# Side-chain choices for a nanobody against dihydrofolate reductase

This site on Spiroplasma dihydrofolate reductase poses a problem of mixed chemistry. Its helices and loops place oily leucine, isoleucine and phenylalanine side chains among lysines, amides and exposed backbone groups. A binder has to cover nonpolar surface while compensating any polar group that it separates from water.

Target sequence: MISFLWAQTESGIIGKDNQLPWNIKEEMQHFINYTKGKTVLMGRNTWESLSVKPLPNRKNILITSRKLEKSYNNLEISKNLKEILEKYKSTNEELVVIGGSQIYSTAFDYADKLVISVIKEEYQGDKYAPKWDKNDFNLTKEENYKEFTVYYYERY

Starting nanobody (VHH): QLQLVESGGGLVQAGGSMRLSCAASRNEDLALIGWHRQAPGKQRELVAKIFDDHIDYADSVKGRFTISRDNTKNTVYLQMNSLKVEDTAVYYCAAARSAFSNDYWGQGTQVTVSS

A model of the two together, with the target as the first chain:
Amino acid sequence: MISFLWAQTESGIIGKDNQLPWNIKEEMQHFINYTKGKTVLMGRNTWESLSVKPLPNRKNILITSRKLEKSYNNLEISKNLKEILEKYKSTNEELVVIGGSQIYSTAFDYADKLVISVIKEEYQGDKYAPKWDKNDFNLTKEENYKEFTVYYYERY
Amino acid sequence: QLQLVESGGGLVQAGGSMRLSCAASRNEDLALIGWHRQAPGKQRELVAKIFDDHIDYADSVKGRFTISRDNTKNTVYLQMNSLKVEDTAVYYCAAARSAFSNDYWGQGTQVTVSS
Repeated sequence: MISFLWAQTESGIIGKDNQLPWNIKEEMQHFINYTKGKTVLMGRNTWESLSVKPLPNRKNILITSRKLEKSYNNLEISKNLKEILEKYKSTNEELVVIGGSQIYSTAFDYADKLVISVIKEEYQGDKYAPKWDKNDFNLTKEENYKEFTVYYYERY
Repeated sequence: QLQLVESGGGLVQAGGSMRLSCAASRNEDLALIGWHRQAPGKQRELVAKIFDDHIDYADSVKGRFTISRDNTKNTVYLQMNSLKVEDTAVYYCAAARSAFSNDYWGQGTQVTVSS
């Protein structure tokens, strides 16, 4: 099962200069809670933006053709995104795609679920959420916070 | 702004113990906080880090150092036992408010371990 997890402004901004344009403690805690104990998948730009890498208490999959100088027990490196997505598409194990924008766009047809934080305040940025058709997904849950709302979607 | 102030450093004999403290200037729940050190002529390196409820240690300090957090005092501690001369360094507290943000750094506190 494949979930996409991201945070965006209402206008669709997900990043600026390889960082989040906002700093919202509760949204950070949501990210940690949702991904803990699961497998996360990311591209190289998202990996480089992590303040701690690999993310602890979860399996990390990094999509890159480059070698890292250091190995980690909870990190798998792969150059074949499609192979990883097909592996998880038909299992009960949840793969959580955490970015960046190119990975979201390339892998979007594999998404079974979308978990989207929408930040209430607008920010400027240079990376955008994937374009997607809301008619393809059923909104199953909303969680409202002071600074953002989390929307849970499941593909029909 | 978040500010971090380290204390507790000084001179200690090899085999001894020392406890470092890092006080945060604001009453914030920091999910990502840790200690780094820089020995003379070397690059700054991670010593210990808290990520939510997970703690990670550098291999060189495992079993000797313990990181802990007191959220009621907005303070993080590094208990250092069985100190070695190679633990001599300036120790820095560092925190991040997001997995995707730059770290905030303290000014550092000197730890000197004599033989």

Nothing here has been tested at the bench: all structures and effects on binding are computed. Residues are numbered sequentially along each chain, without an antibody numbering scheme. Every replacement is in one of the nanobody's binding loops (CDR1, CDR2 or CDR3), and each mutant is compared with the baseline, the best design up to that point.

## CDR3 and the polar residues of CDR2

Q: What does p.Asp103Arg, a charge reversal in CDR3, do to the starting design?

A: It is predicted to boost binding. Asp103 only grazes target Ser51, whereas arginine lies against that residue and hydrogen-bonds to its backbone. The longer side chain probably helps by bringing a hydrogen-bond donor within reach of a backbone carbonyl. Packing also appears elsewhere, between binder Leu32 and target Ser51 and Val52, and between binder Phe100 and target Met28. This mutant becomes the baseline.

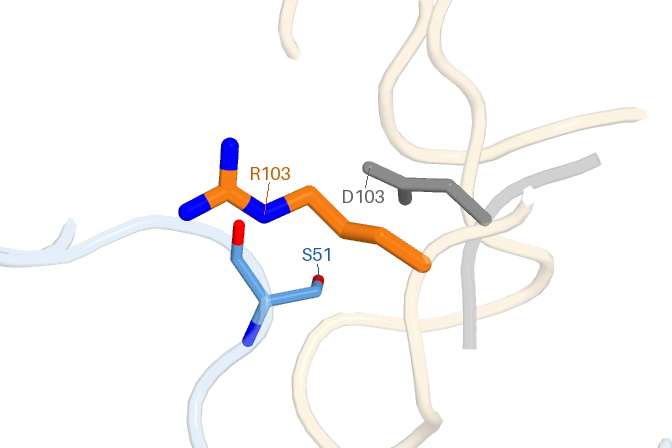
The p.Asp103Arg replacement beside target Ser51, with the old side chain in gray, the new one in orange and the target in blue. Throughout, dashed lines are the polar contacts of just the one model drawn; some don't hold up in repeat predictions, and the text doesn't count them.

Q: How does p.Asp53Leu in CDR2 fare?

A: The mutant is expected to be a much weaker binder. Asp53 forms a salt bridge with target Lys36, and with leucine there the nanobody cannot be placed reliably on the target. Leucine has a similar branched shape but no charge, which suggests that the carboxylate is what counts. Asp53 stays.

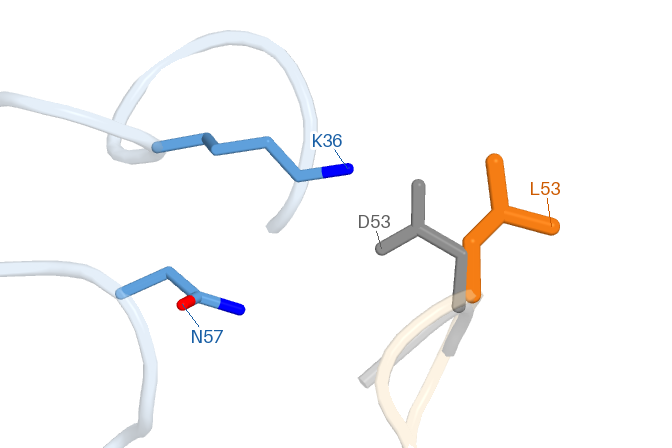
The p.Asp53Leu replacement with target Lys36 and Asn57.

Q: What happens when p.Ser98Gly removes a side chain from CDR3?

A: Predicted binding is essentially unchanged. Ser98 rests against target Met28 and uses its backbone to hydrogen-bond with target Ser51. Glycine keeps that bond, although both this position and binder Phe100 lose touch with the methionine. The backbone interaction may therefore matter more than the packing. The baseline keeps serine.

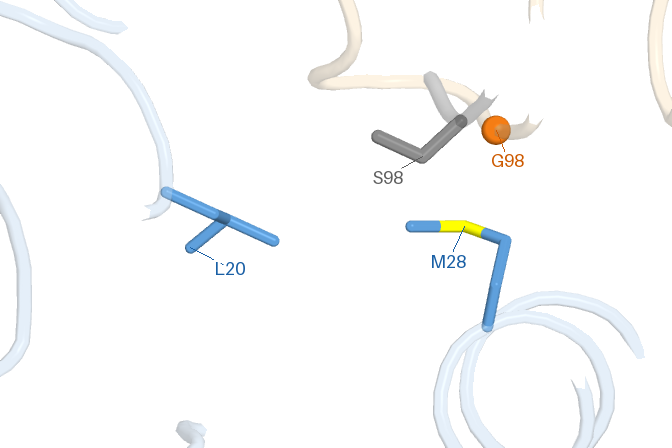
The p.Ser98Gly replacement with target Leu20 and Met28.

Q: What follows from p.His54Leu in CDR2?

A: This replacement is predicted to diminish binding sharply. His54 lies against target Pro56 and Asn57 and hydrogen-bonds to the latter, while the leucine mutant yields no trustworthy bound structure. Leucine lacks both the flat ring and the polar atoms of histidine, so this comparison alone cannot identify the cause. The replacement is dropped.

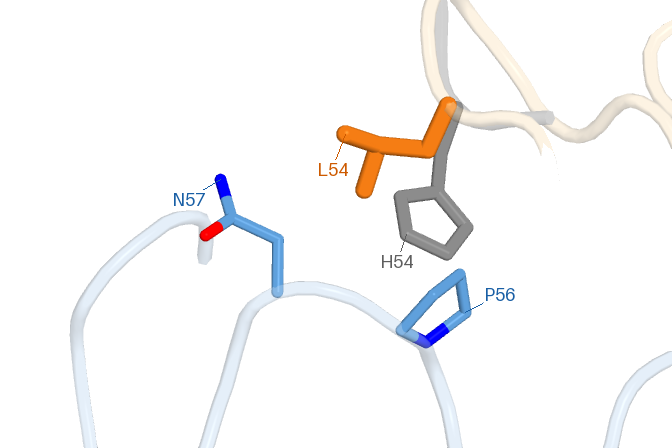
The p.His54Leu replacement with target Pro56 and Asn57.

Q: What is the effect of p.Ala99Asn in CDR3?

A: A far weaker binder is expected. Ala99 pairs with target Ser51 through a hydrogen bond between the two backbones, and with asparagine no convincing complex emerges. Such a bond draws the chains close together, plausibly leaving room for a methyl group but not for a larger, polar amide. Alanine remains.

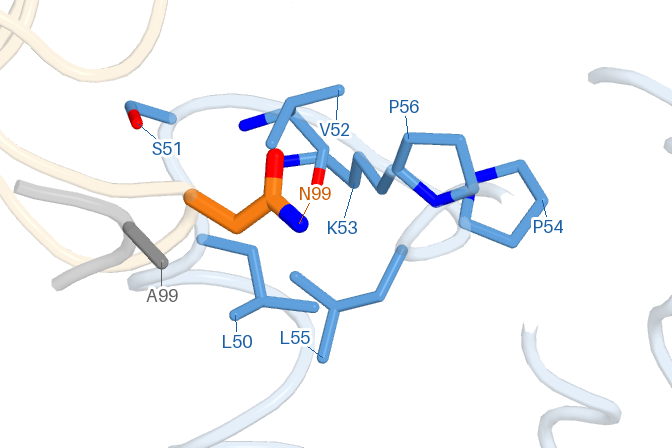
The p.Ala99Asn mutant laid onto the baseline's pose, beside the target stretch from Leu50 to Pro56.

Q: How does a different ring in CDR2, p.His54Phe, compare?

A: It is predicted to leave binding about level. Phenylalanine preserves the packing against target Pro56 and Asn57 but gives up the hydrogen bond. That bond thus seems dispensable, and its loss alone is unlikely to explain the leucine result. His54 stays in the baseline.

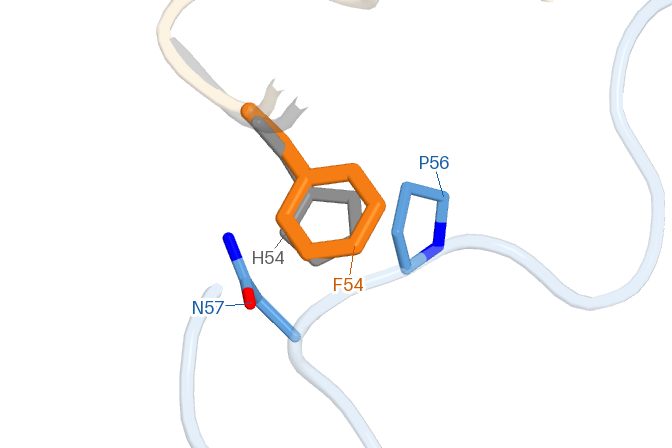
The p.His54Phe replacement with target Pro56 and Asn57.

Q: What comes of reversing a CDR2 charge with p.Asp52Lys?

A: The reversal is predicted to diminish binding greatly. Asp52 sits against target Ile32 and forms a salt bridge with target Lys36, whereas the mutant has no dependable placement. A likely reason is that lysine turns an attraction into a repulsion, and its extra length may also be hard to accommodate. Asp52 is retained.

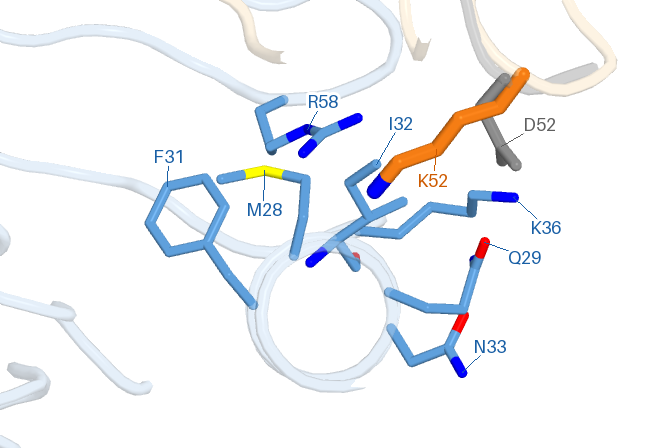
The p.Asp52Lys mutant laid onto the baseline's pose, with target residues including Ile32, Lys36 and Arg58.

## CDR1 and CDR3 near target Asn23 to Met28

Q: What does p.Asp29Tyr do in CDR1?

A: The mutant is expected to be a stronger binder. Asp29 touches target Lys25 and forms a salt bridge with it. Tyrosine gives up the charge pair but lies against both Lys25 and Met28 on the target helix. Its ring probably suits the methionine and the hydrocarbon stem of the lysine, and a salt bridge open to water is often worth little.

Elsewhere, binder Phe100 trades contact with target Met28 for target Thr46, and binder Asn102 loses a hydrogen bond to target Gln19. Tyr29 joins Arg103 in the baseline.

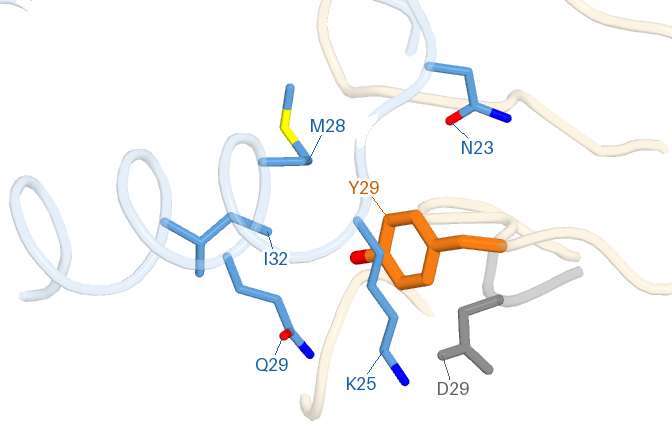
The p.Asp29Tyr replacement with target Lys25, Met28 and their neighbours.

Q: What about shortening a CDR3 side chain with p.Arg97Ser?

A: Little change in binding is expected. Arg97 leans on target Asn23, which serine scarcely reaches. Neither this contact nor the positive charge appears to contribute much. The baseline keeps arginine.

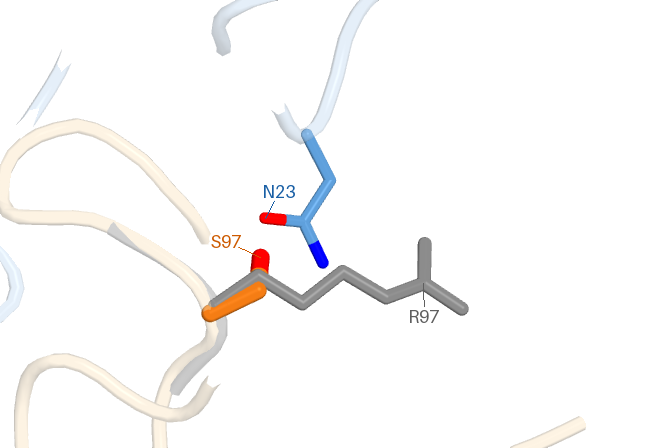
The p.Arg97Ser replacement with target Asn23.

## The target loops at Val52 to Asn57 and at Gln19

Q: How does the design respond to p.Phe51Ser in CDR2?

A: It is expected to be a much weaker binder. Phe51 nestles among target Ile32, Val52, Leu55 and Pro56, and the serine mutant gives no reliable binding arrangement. Burying a ring among such nonpolar groups is generally favorable, and a small hydroxyl side chain presumably leaves that space unfilled. Phe51 stays.

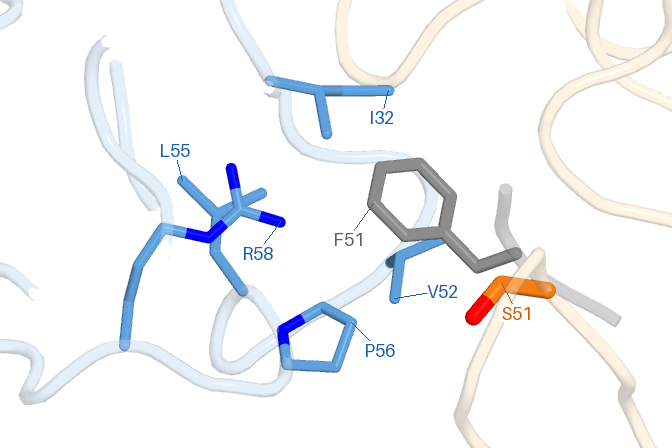
The p.Phe51Ser replacement with target Ile32, Val52, Leu55, Pro56 and Arg58.

Q: What does adding a charge to CDR3 with p.Asn102Lys do?

A: Binding is predicted to hold steady. Asparagine and lysine both rest against target Gln19 and hydrogen-bond to it through their own backbone. That bond needs no particular side chain, which may explain the tolerance. The replacement is not carried forward.

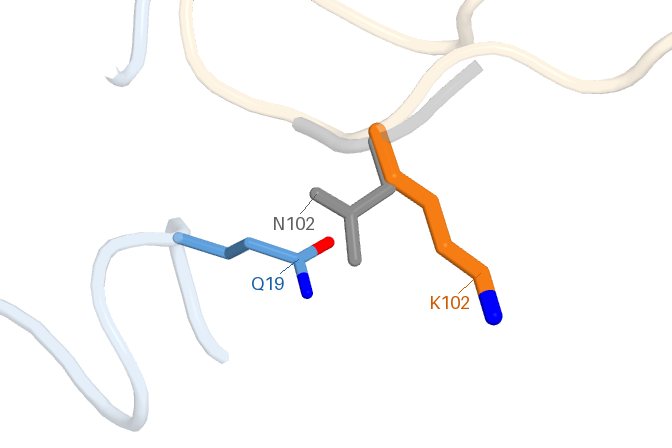
The p.Asn102Lys replacement with target Gln19.

Q: How does an acid fare in CDR2, with p.His54Asp?

A: A comparable binder is expected. In the current baseline, His54 contacts only target Pro56. Aspartate keeps that contact and adds a hydrogen bond to target Asn57, but binder Asp52 loses its salt bridge to target Lys36, so gain and loss may cancel. A ring is apparently not required here, and the contacts do not explain why leucine fares so poorly. His54 remains.

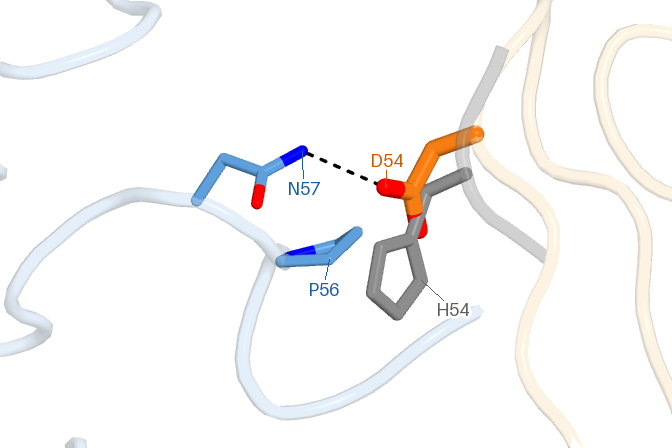
The p.His54Asp replacement with target Pro56 and Asn57.

Q: What is the result of p.Lys49Glu, a charge reversal in CDR2?

A: This replacement is predicted to boost binding. Lys49 lies against target Val52, which glutamate only brushes, and binder Arg103 also loses its packing against target Ser51. These contacts do not account for the gain. A more negative CDR2 might suit a site that includes target Lys36 and Arg58, but that is conjecture. Glu49 enters the baseline alongside Tyr29 and Arg103.

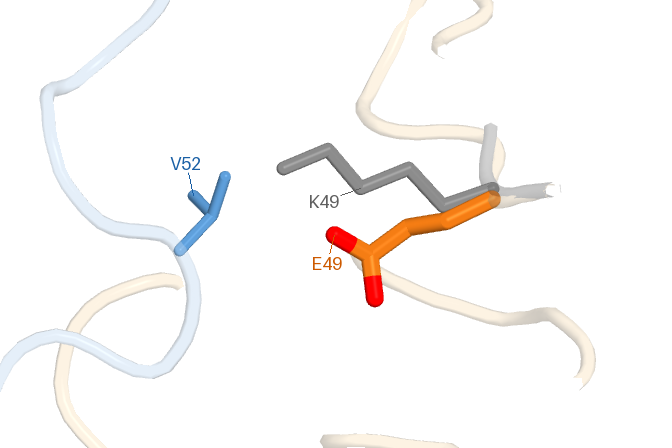
The p.Lys49Glu replacement with target Val52.

## The contacts at target Lys25 and Gln19

Q: With Glu49 in place, what does p.Tyr29Asp do in CDR1?

A: Restoring aspartate is predicted to diminish binding severely. The salt bridge to target Lys25 returns, but the contact with target Met28 disappears. Binder Phe100 also loses its backbone hydrogen bond with target Leu20 and its packing against target Thr46.

New contacts apparently fail to compensate: binder Leu32 meets target Val52, and the backbone of binder Ser101 hydrogen-bonds to target Ser51. The comparisons in both directions suggest that aromatic packing serves this position better than a charge pair. Tyr29 is kept.

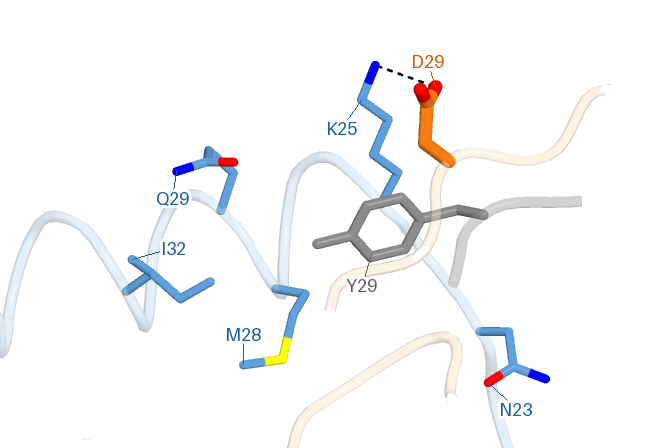
The p.Tyr29Asp replacement with target Lys25, Met28 and their neighbours.

Q: How does p.Asn102Arg in CDR3 compare?

A: It is predicted neither to boost nor to diminish binding appreciably. Arginine keeps the same backbone hydrogen bond and packing with target Gln19 as asparagine. As with lysine, the extra length and charge seem to add nothing, and Asn102 stays.

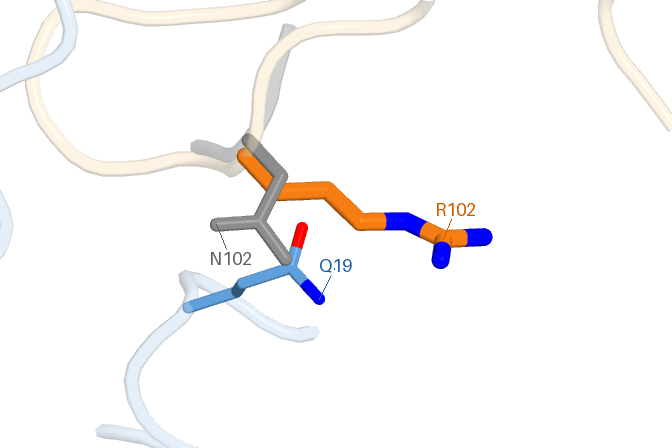
The p.Asn102Arg replacement with target Gln19.

## The interface as a whole

The best design overall carries p.Asp29Tyr/p.Lys49Glu/p.Asp103Arg and is expected to be a much stronger binder than the starting nanobody. Its interface is modelled with confidence.

Final sequence: QLQLVESGGGLVQAGGSMRLSCAASRNEYLALIGWHRQAPGKQRELVAEIFDDHIDYADSVKGRFTISRDNTKNTVYLQMNSLKVEDTAVYYCAAARSAFSNRYWGQGTQVTVSS

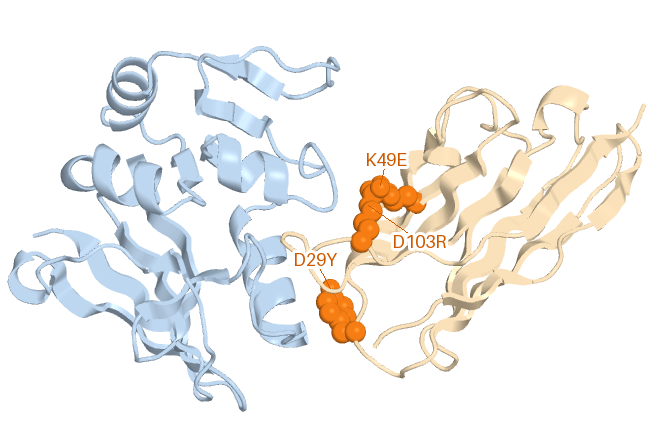
The whole final complex, with the target in pale blue, the binder in pale orange and the side chains that differ from the start as orange spheres.

The predictions favor aromatic side chains on the target's nonpolar surfaces: binder Phe51 among target Ile32, Val52, Leu55 and Pro56, and binder Tyr29 across target Lys25 and Met28. Binder Phe100 likewise contacts target Leu20, Phe31, Thr46 and Leu50, although no mutant tests its importance.

Among charged residues, they favor an acidic CDR2, with Asp52 and Asp53 paired to target Lys36 and glutamate preferred over lysine at position 49. In CDR3, they favor a small residue at 99 where the backbones meet, and an arginine at 103 that reaches the backbone of target Ser51. Binder positions 97, 98 and 102 tolerate the replacements tried, and position 54 accepts histidine, phenylalanine or aspartate.

The changes to avoid in the binder, by these predictions, are aspartate at 29, a small polar residue at 51, a positive charge at 52, a nonpolar substitute for the acid at 53, leucine at 54 and a bulkier side chain such as asparagine at 99.